A leucine on one of the target's strands lies under both contacting helices of the starting binder, with a tyrosine, a lysine and a glycine-containing loop nearby. The target is a GntR family transcriptional regulator from Streptomycetaceae, and the binder is an 81-residue minibinder.

Target sequence: MEYEYVRIANDLQRQIESGKIPAGGKLPGEIELADVYRVSAGTVRRAVRELRERGLVGTLPAKGTYVLGKRDST

Starting binder: SNEPYDPATEAEARMLAEILGFLVRQIVKRFREGDAVGRRSFEAMFFELVRDYQRHPSAKLRAVANRYLRIYERDTRPFTQ

Every structure and outcome here comes from computational prediction, and none has been measured. Each round makes one substitution in the parent sequence, the best design so far, and only an improvement is carried forward.

## Round 1: L49W

The predicted interaction with the target suffers badly in the L49W variant. Binder Leu49, on helix 2, rests against that central target leucine, Leu60, and its neighbours Lys63 and Tyr66. Tryptophan yields no reliable placement, perhaps because its double ring is too large for the space.

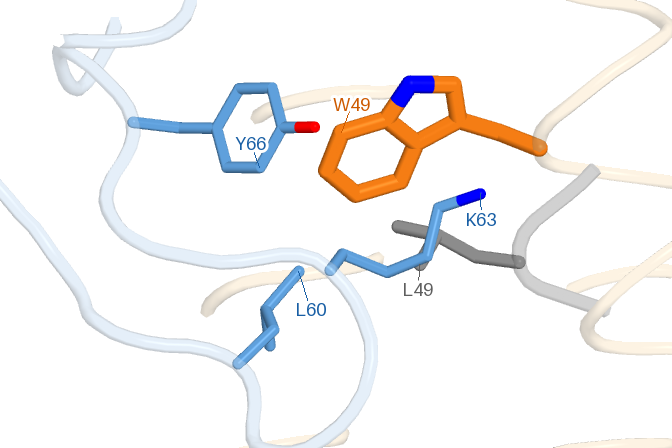
L49W beside target Leu60, Lys63 and Tyr66, with the old side chain in gray, the new one in orange and target residues in blue. The close-ups each come from a single predicted structure, whose polar contacts are dashed; the description keeps to bonds found in a majority of the models.

## Round 2: L49F

Modelled with the target, the L49F variant appears to be a weaker binder. Its arrangement against target Leu60, Lys63 and Tyr66 is also uncertain. Phenylalanine costs less than tryptophan, which suggests that the penalty grows with bulk.

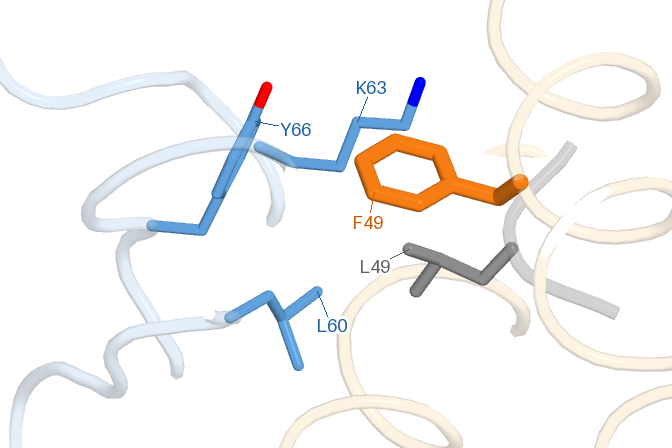
L49F with target Leu60, Lys63 and Tyr66.

## Round 3: E12F

With E12F present, the binder's hold is expected to loosen greatly. Binder Glu12, on helix 1, lies against target Pro61. Aromatic rings often stack well on proline, but this variant has no dependable pose, so contacts cannot explain the loss.

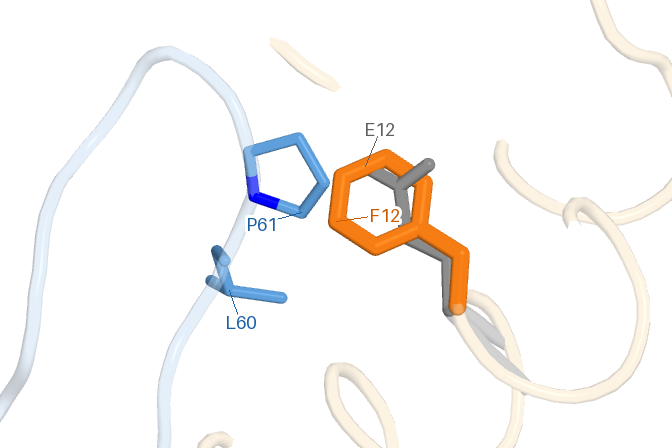
E12F near target Leu60 and Pro61, with the variant laid onto the earlier design's pose.

## Round 4: I19L

After I19L, the binder is predicted to hold on more loosely than the parent sequence. Binder Ile19, on helix 1, fits against target Gly58, Leu60 and Tyr66, whereas leucine cannot be placed with confidence. The side chains are equal in size, so the position of the branch probably matters.

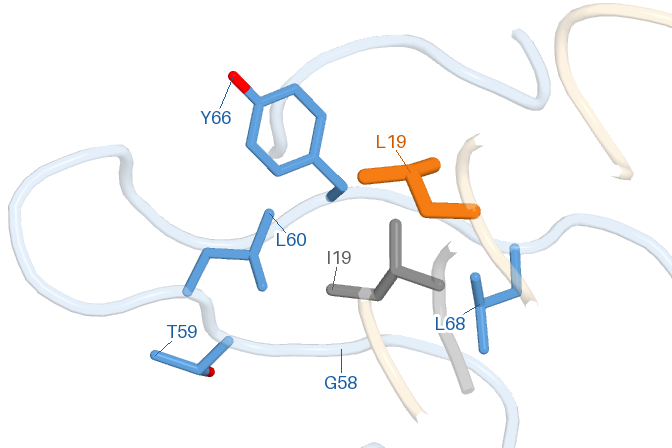
I19L among target Gly58, Thr59, Leu60, Tyr66 and Leu68.

## Round 5: F42L

The computed interaction benefits from F42L. Both side chains reach from helix 2 to target Gly24, where a smaller residue may let the helix settle more comfortably against the backbone. Elsewhere, binder Glu18 gains target Leu68, and binder Phe22 gains target Ala23 and Gly24, while binder Met45 and Tyr53 lose target Tyr66 and Leu60, respectively. F42L enters the parent sequence.

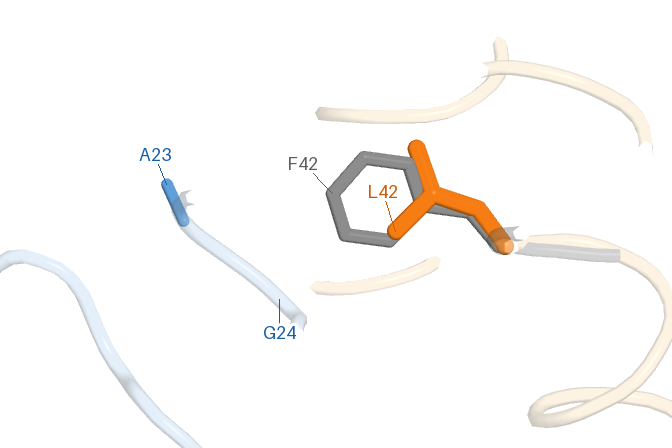
F42L beside target Ala23 and Gly24, with the old binder laid onto the new pose.

## Round 6: F22V

In the modelled complex, the F22V variant looks like a much stronger binder. Binder Phe22, on helix 1, spreads across target Ala23, Gly24, Leu68 and Gly69, while valine touches only Ala23 and Leu68. A likely reading is that the ring crowds the interface: touching more residues need not mean fitting better. F22V is kept.

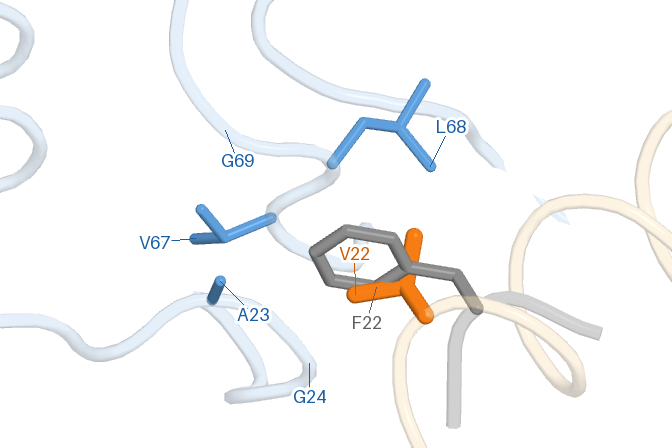
F22V with target Ala23, Gly24, Val67, Leu68 and Gly69.

## Round 7: M45T

Provided M45T is present, the predicted hold tightens. In the current parent sequence, Met45 on helix 2 lies against target Gly25, and threonine meets target Tyr66 instead. Its short, branched side chain may suit the aromatic surface better than a long, flexible one. M45T is carried forward.

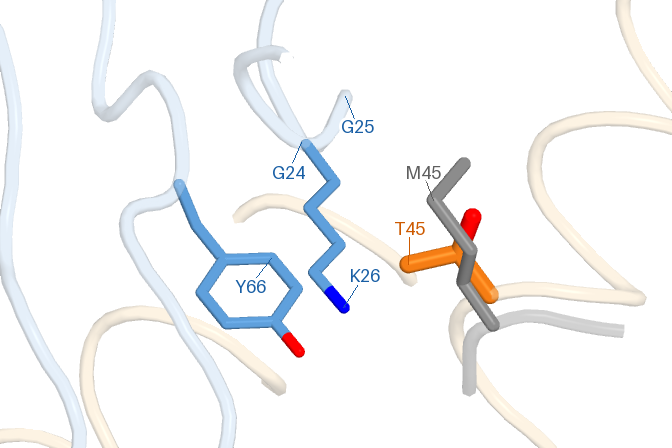
M45T near target Gly24, Gly25, Lys26 and Tyr66.

## Round 8: V22F

After V22F, the modelled binder holds on far more loosely than the parent sequence. The restored phenylalanine keeps valine's contacts with target Ala23 and Leu68 and adds Gly24. This reversal supports the crowding interpretation, now with threonine at binder position 45.

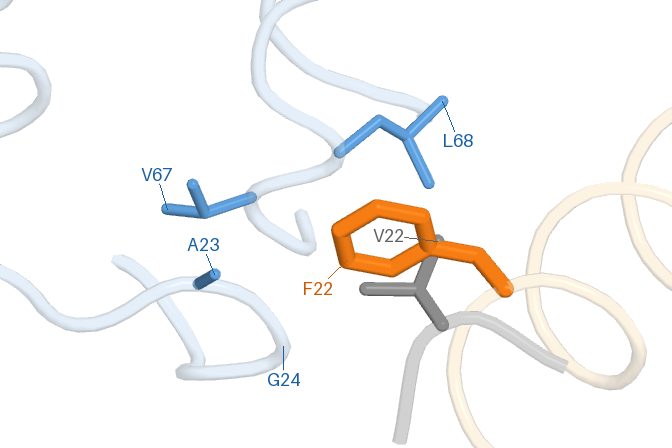
V22F with target Ala23, Gly24, Val67 and Leu68.

## Round 9: Q26S

The predicted interaction is essentially unaffected by Q26S. Binder Gln26, on helix 1, leans on target Ala23, and serine instead forms a hydrogen bond to that residue's backbone. Binder Leu42 meanwhile loses target Gly24, so the changes may offset each other. Gln26 stays.

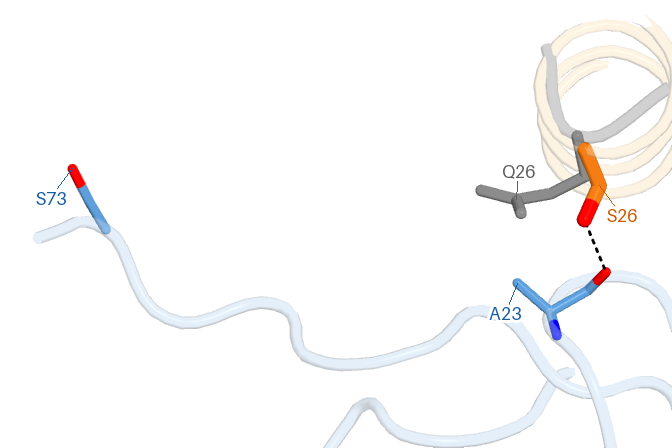
Q26S near target Ala23 and Ser73.

## Round 10: D52S

Modelled with the target, the D52S variant seems no different as a binder. Binder Asp52, on helix 2, forms a salt bridge with target Lys63 in the starting design but simply rests against it in the parent sequence. Serine makes a hydrogen bond to the same lysine, suggesting that the negative charge is dispensable.

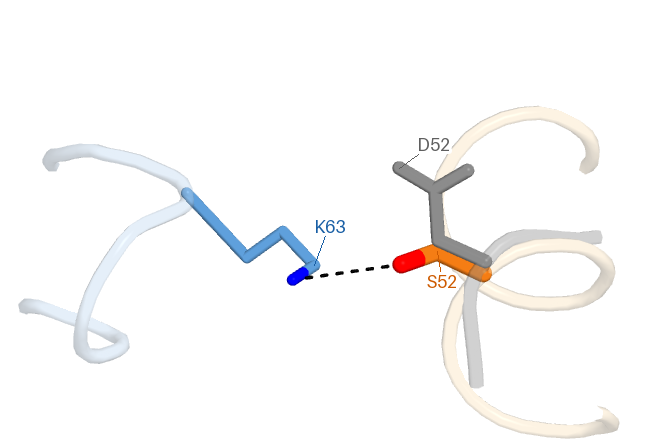
D52S beside target Lys63.

## Round 11: R30M

With R30M in place, the binder's grip is expected to stay about the same. Arginine and methionine at this helix 1 position both merely graze target Pro22, which may be why the charge matters little. Binder Leu42 loses target Gly24 without evident cost.

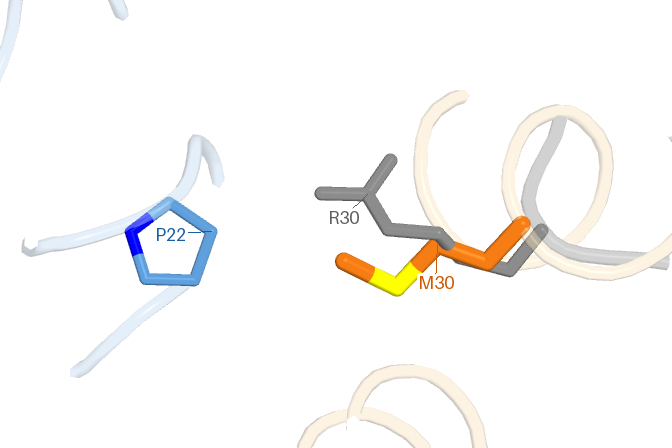
R30M near target Pro22.

## Round 12: Q26L

After Q26L, the binder is predicted to grip less tightly than the parent sequence. Leucine retains glutamine's contact with target Ala23, but binder Val22, a helical turn away, loses its own. Leucine's forked end may interfere with that neighbouring packing.

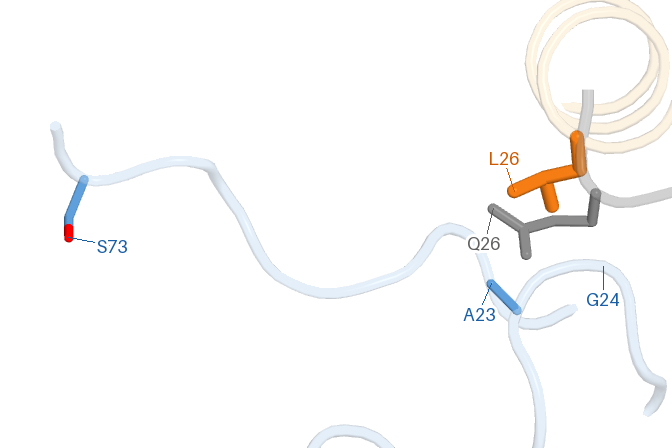
Q26L with target Ala23, Gly24 and Ser73.

## Round 13: L23I

The computed interaction is largely unchanged by L23I. Either isomer at this helix 1 position sits against target Gly24. Unlike binder position 19, this spot appears indifferent to where the side chain branches.

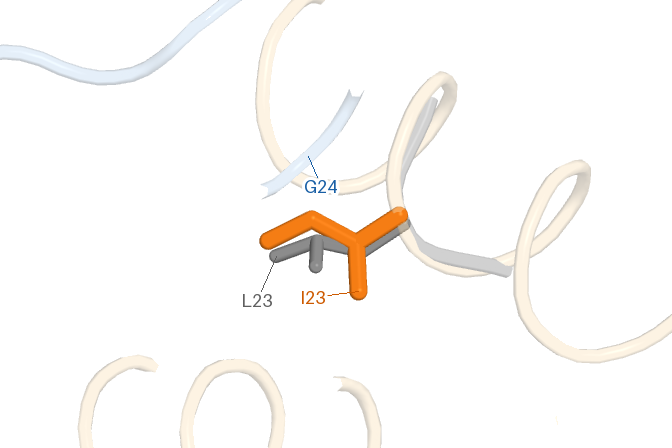
L23I beside target Gly24.

## Round 14: E18A

The E18A variant, as modelled, seems to bind about as well as the parent sequence. Binder Glu18, on helix 1, lies along target Leu68, which alanine scarcely reaches. That contact apparently contributes little.

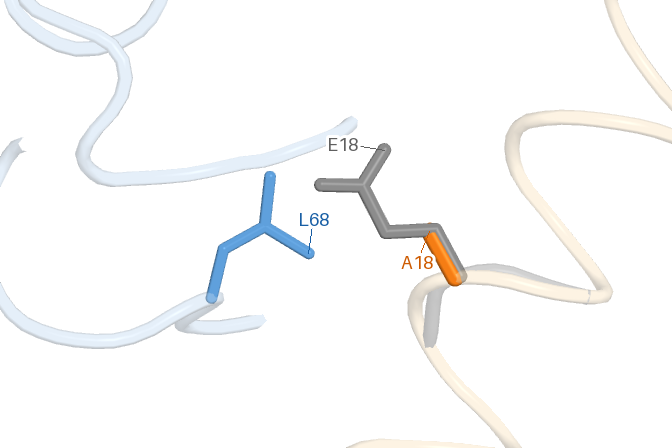
E18A beside target Leu68.

## Round 15: L42R

When L42R is present, the predicted hold loosens. Binder Leu42 contacts target Gly24, whereas arginine meets target Pro22 instead. A long, charged side chain is probably a poor match for this uncharged stretch of loop, and Leu42 stays.

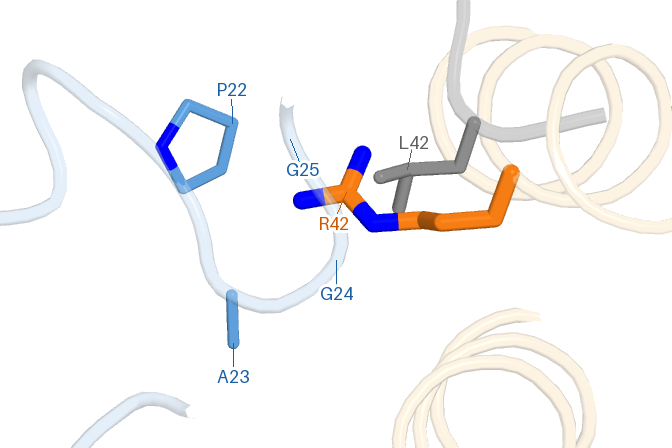
L42R along target Pro22, Ala23, Gly24 and Gly25.

## Round 16: E18I

After E18I, the binder is expected to hold on about as tightly as the parent sequence. Isoleucine touches target Leu68, as glutamate does. Pairing hydrophobic side chains brings no clear gain here, which fits a minor role for binder position 18.

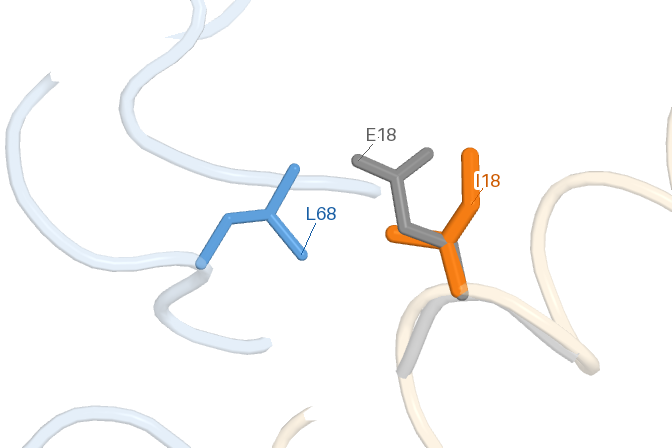
E18I beside target Leu68.

## Round 17: V22W

The modelled interaction suffers severely with V22W. Tryptophan keeps valine's contacts with target Ala23 and Leu68, adds Gly24 and forms a hydrogen bond to the Leu68 backbone. Binder Ile19 also gains target Gly58, and binder Thr45 gains a hydrogen bond to the backbone of target Gly24.

However, binder Glu18, Leu23 and Gln26 lose target Leu68, Gly24 and Ala23, respectively. The large ring seems to lever helix 1 out of position, at a cost that the new bonds do not repay.

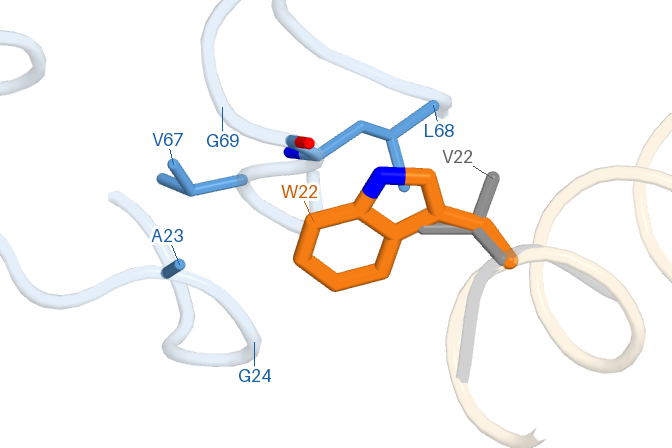
V22W with target Ala23, Gly24, Val67, Leu68 and Gly69, the old binder laid onto the new pose.

## Round 18: K29I

In the predicted complex, the K29I variant appears neither stronger nor weaker. Neither lysine nor isoleucine at this helix 1 position makes a lasting contact with the target, so there is probably little to gain or lose.

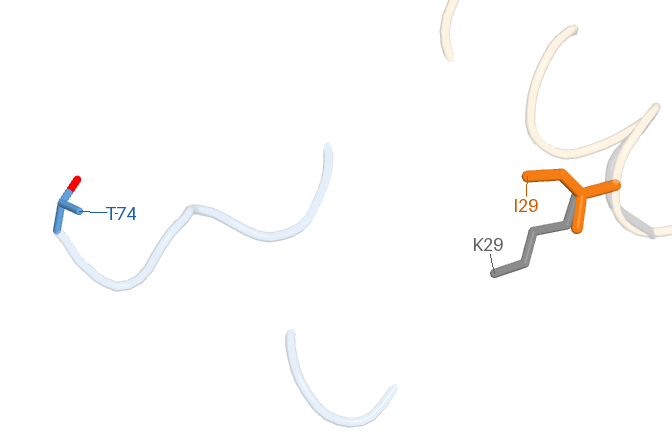
K29I shown with target Thr74.

## Round 19: Q26V

With Q26V present, the computed hold remains about level. Valine meets target Ala23 just as glutamine does. Since serine and valine are both tolerated, leucine's penalty here probably reflects shape more than hydrophobicity.

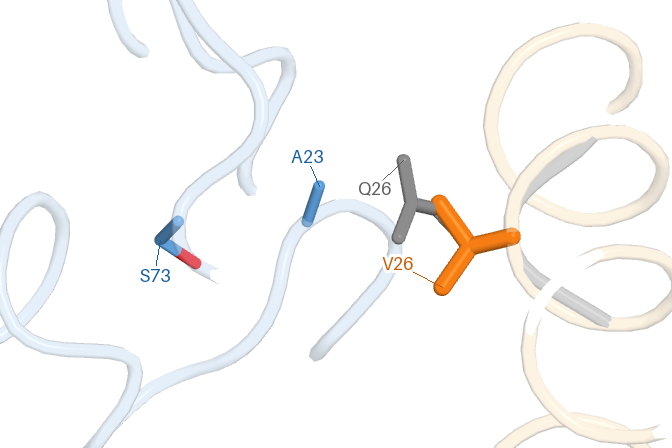
Q26V near target Ala23 and Ser73.

## The resulting design and the target's preferences

The best design of the series is F22V+F42L+M45T. It is predicted to bind far better than the starting binder, and its interface is modelled with confidence.

Final binder: SNEPYDPATEAEARMLAEILGVLVRQIVKRFREGDAVGRRSLEATFFELVRDYQRHPSAKLRAVANRYLRIYERDTRPFTQ

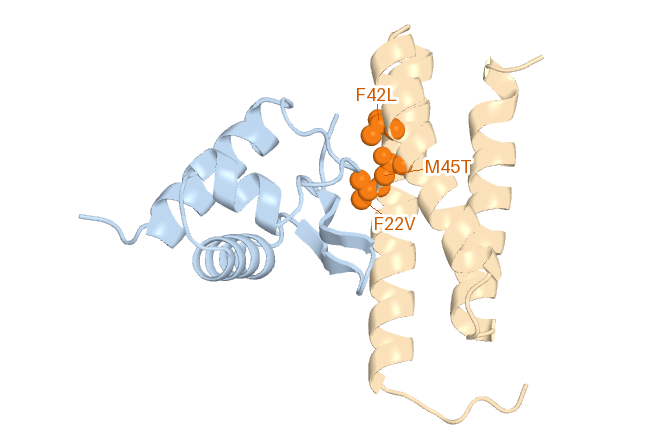
The whole final complex, with the target in pale blue, the binder in pale orange and the side chains changed by F22V+F42L+M45T as orange spheres.

The predictions favor a closely fitted, mostly aliphatic face against the target's strands. Binder Met15, Leu16, Ile19 and Leu49 cover target Leu60, and binder Ile19, Thr45 and Leu49 meet target Tyr66. Among the residues compared, the binder does best with isoleucine at 19, leucine at 49 and threonine at 45, with glutamate at 12 beside target Pro61.

Facing the target's Ala23 and Gly24 loop, the predictions favor modest hydrophobic side chains: leucine at binder position 42 and, above all, valine at 22, which also reaches target Leu68. Binder positions 18, 23, 29, 30 and 52 tolerate the substitutions tried, and 26 accepts glutamine, serine or valine.

The binder residues to avoid, on these predictions, are aromatics at 12, 22, 42 and 49, arginine at 42, and leucine at 19 or 26. In the models, this target rewards side chains that fit the available space more than it rewards added bulk or extra hydrogen bonds.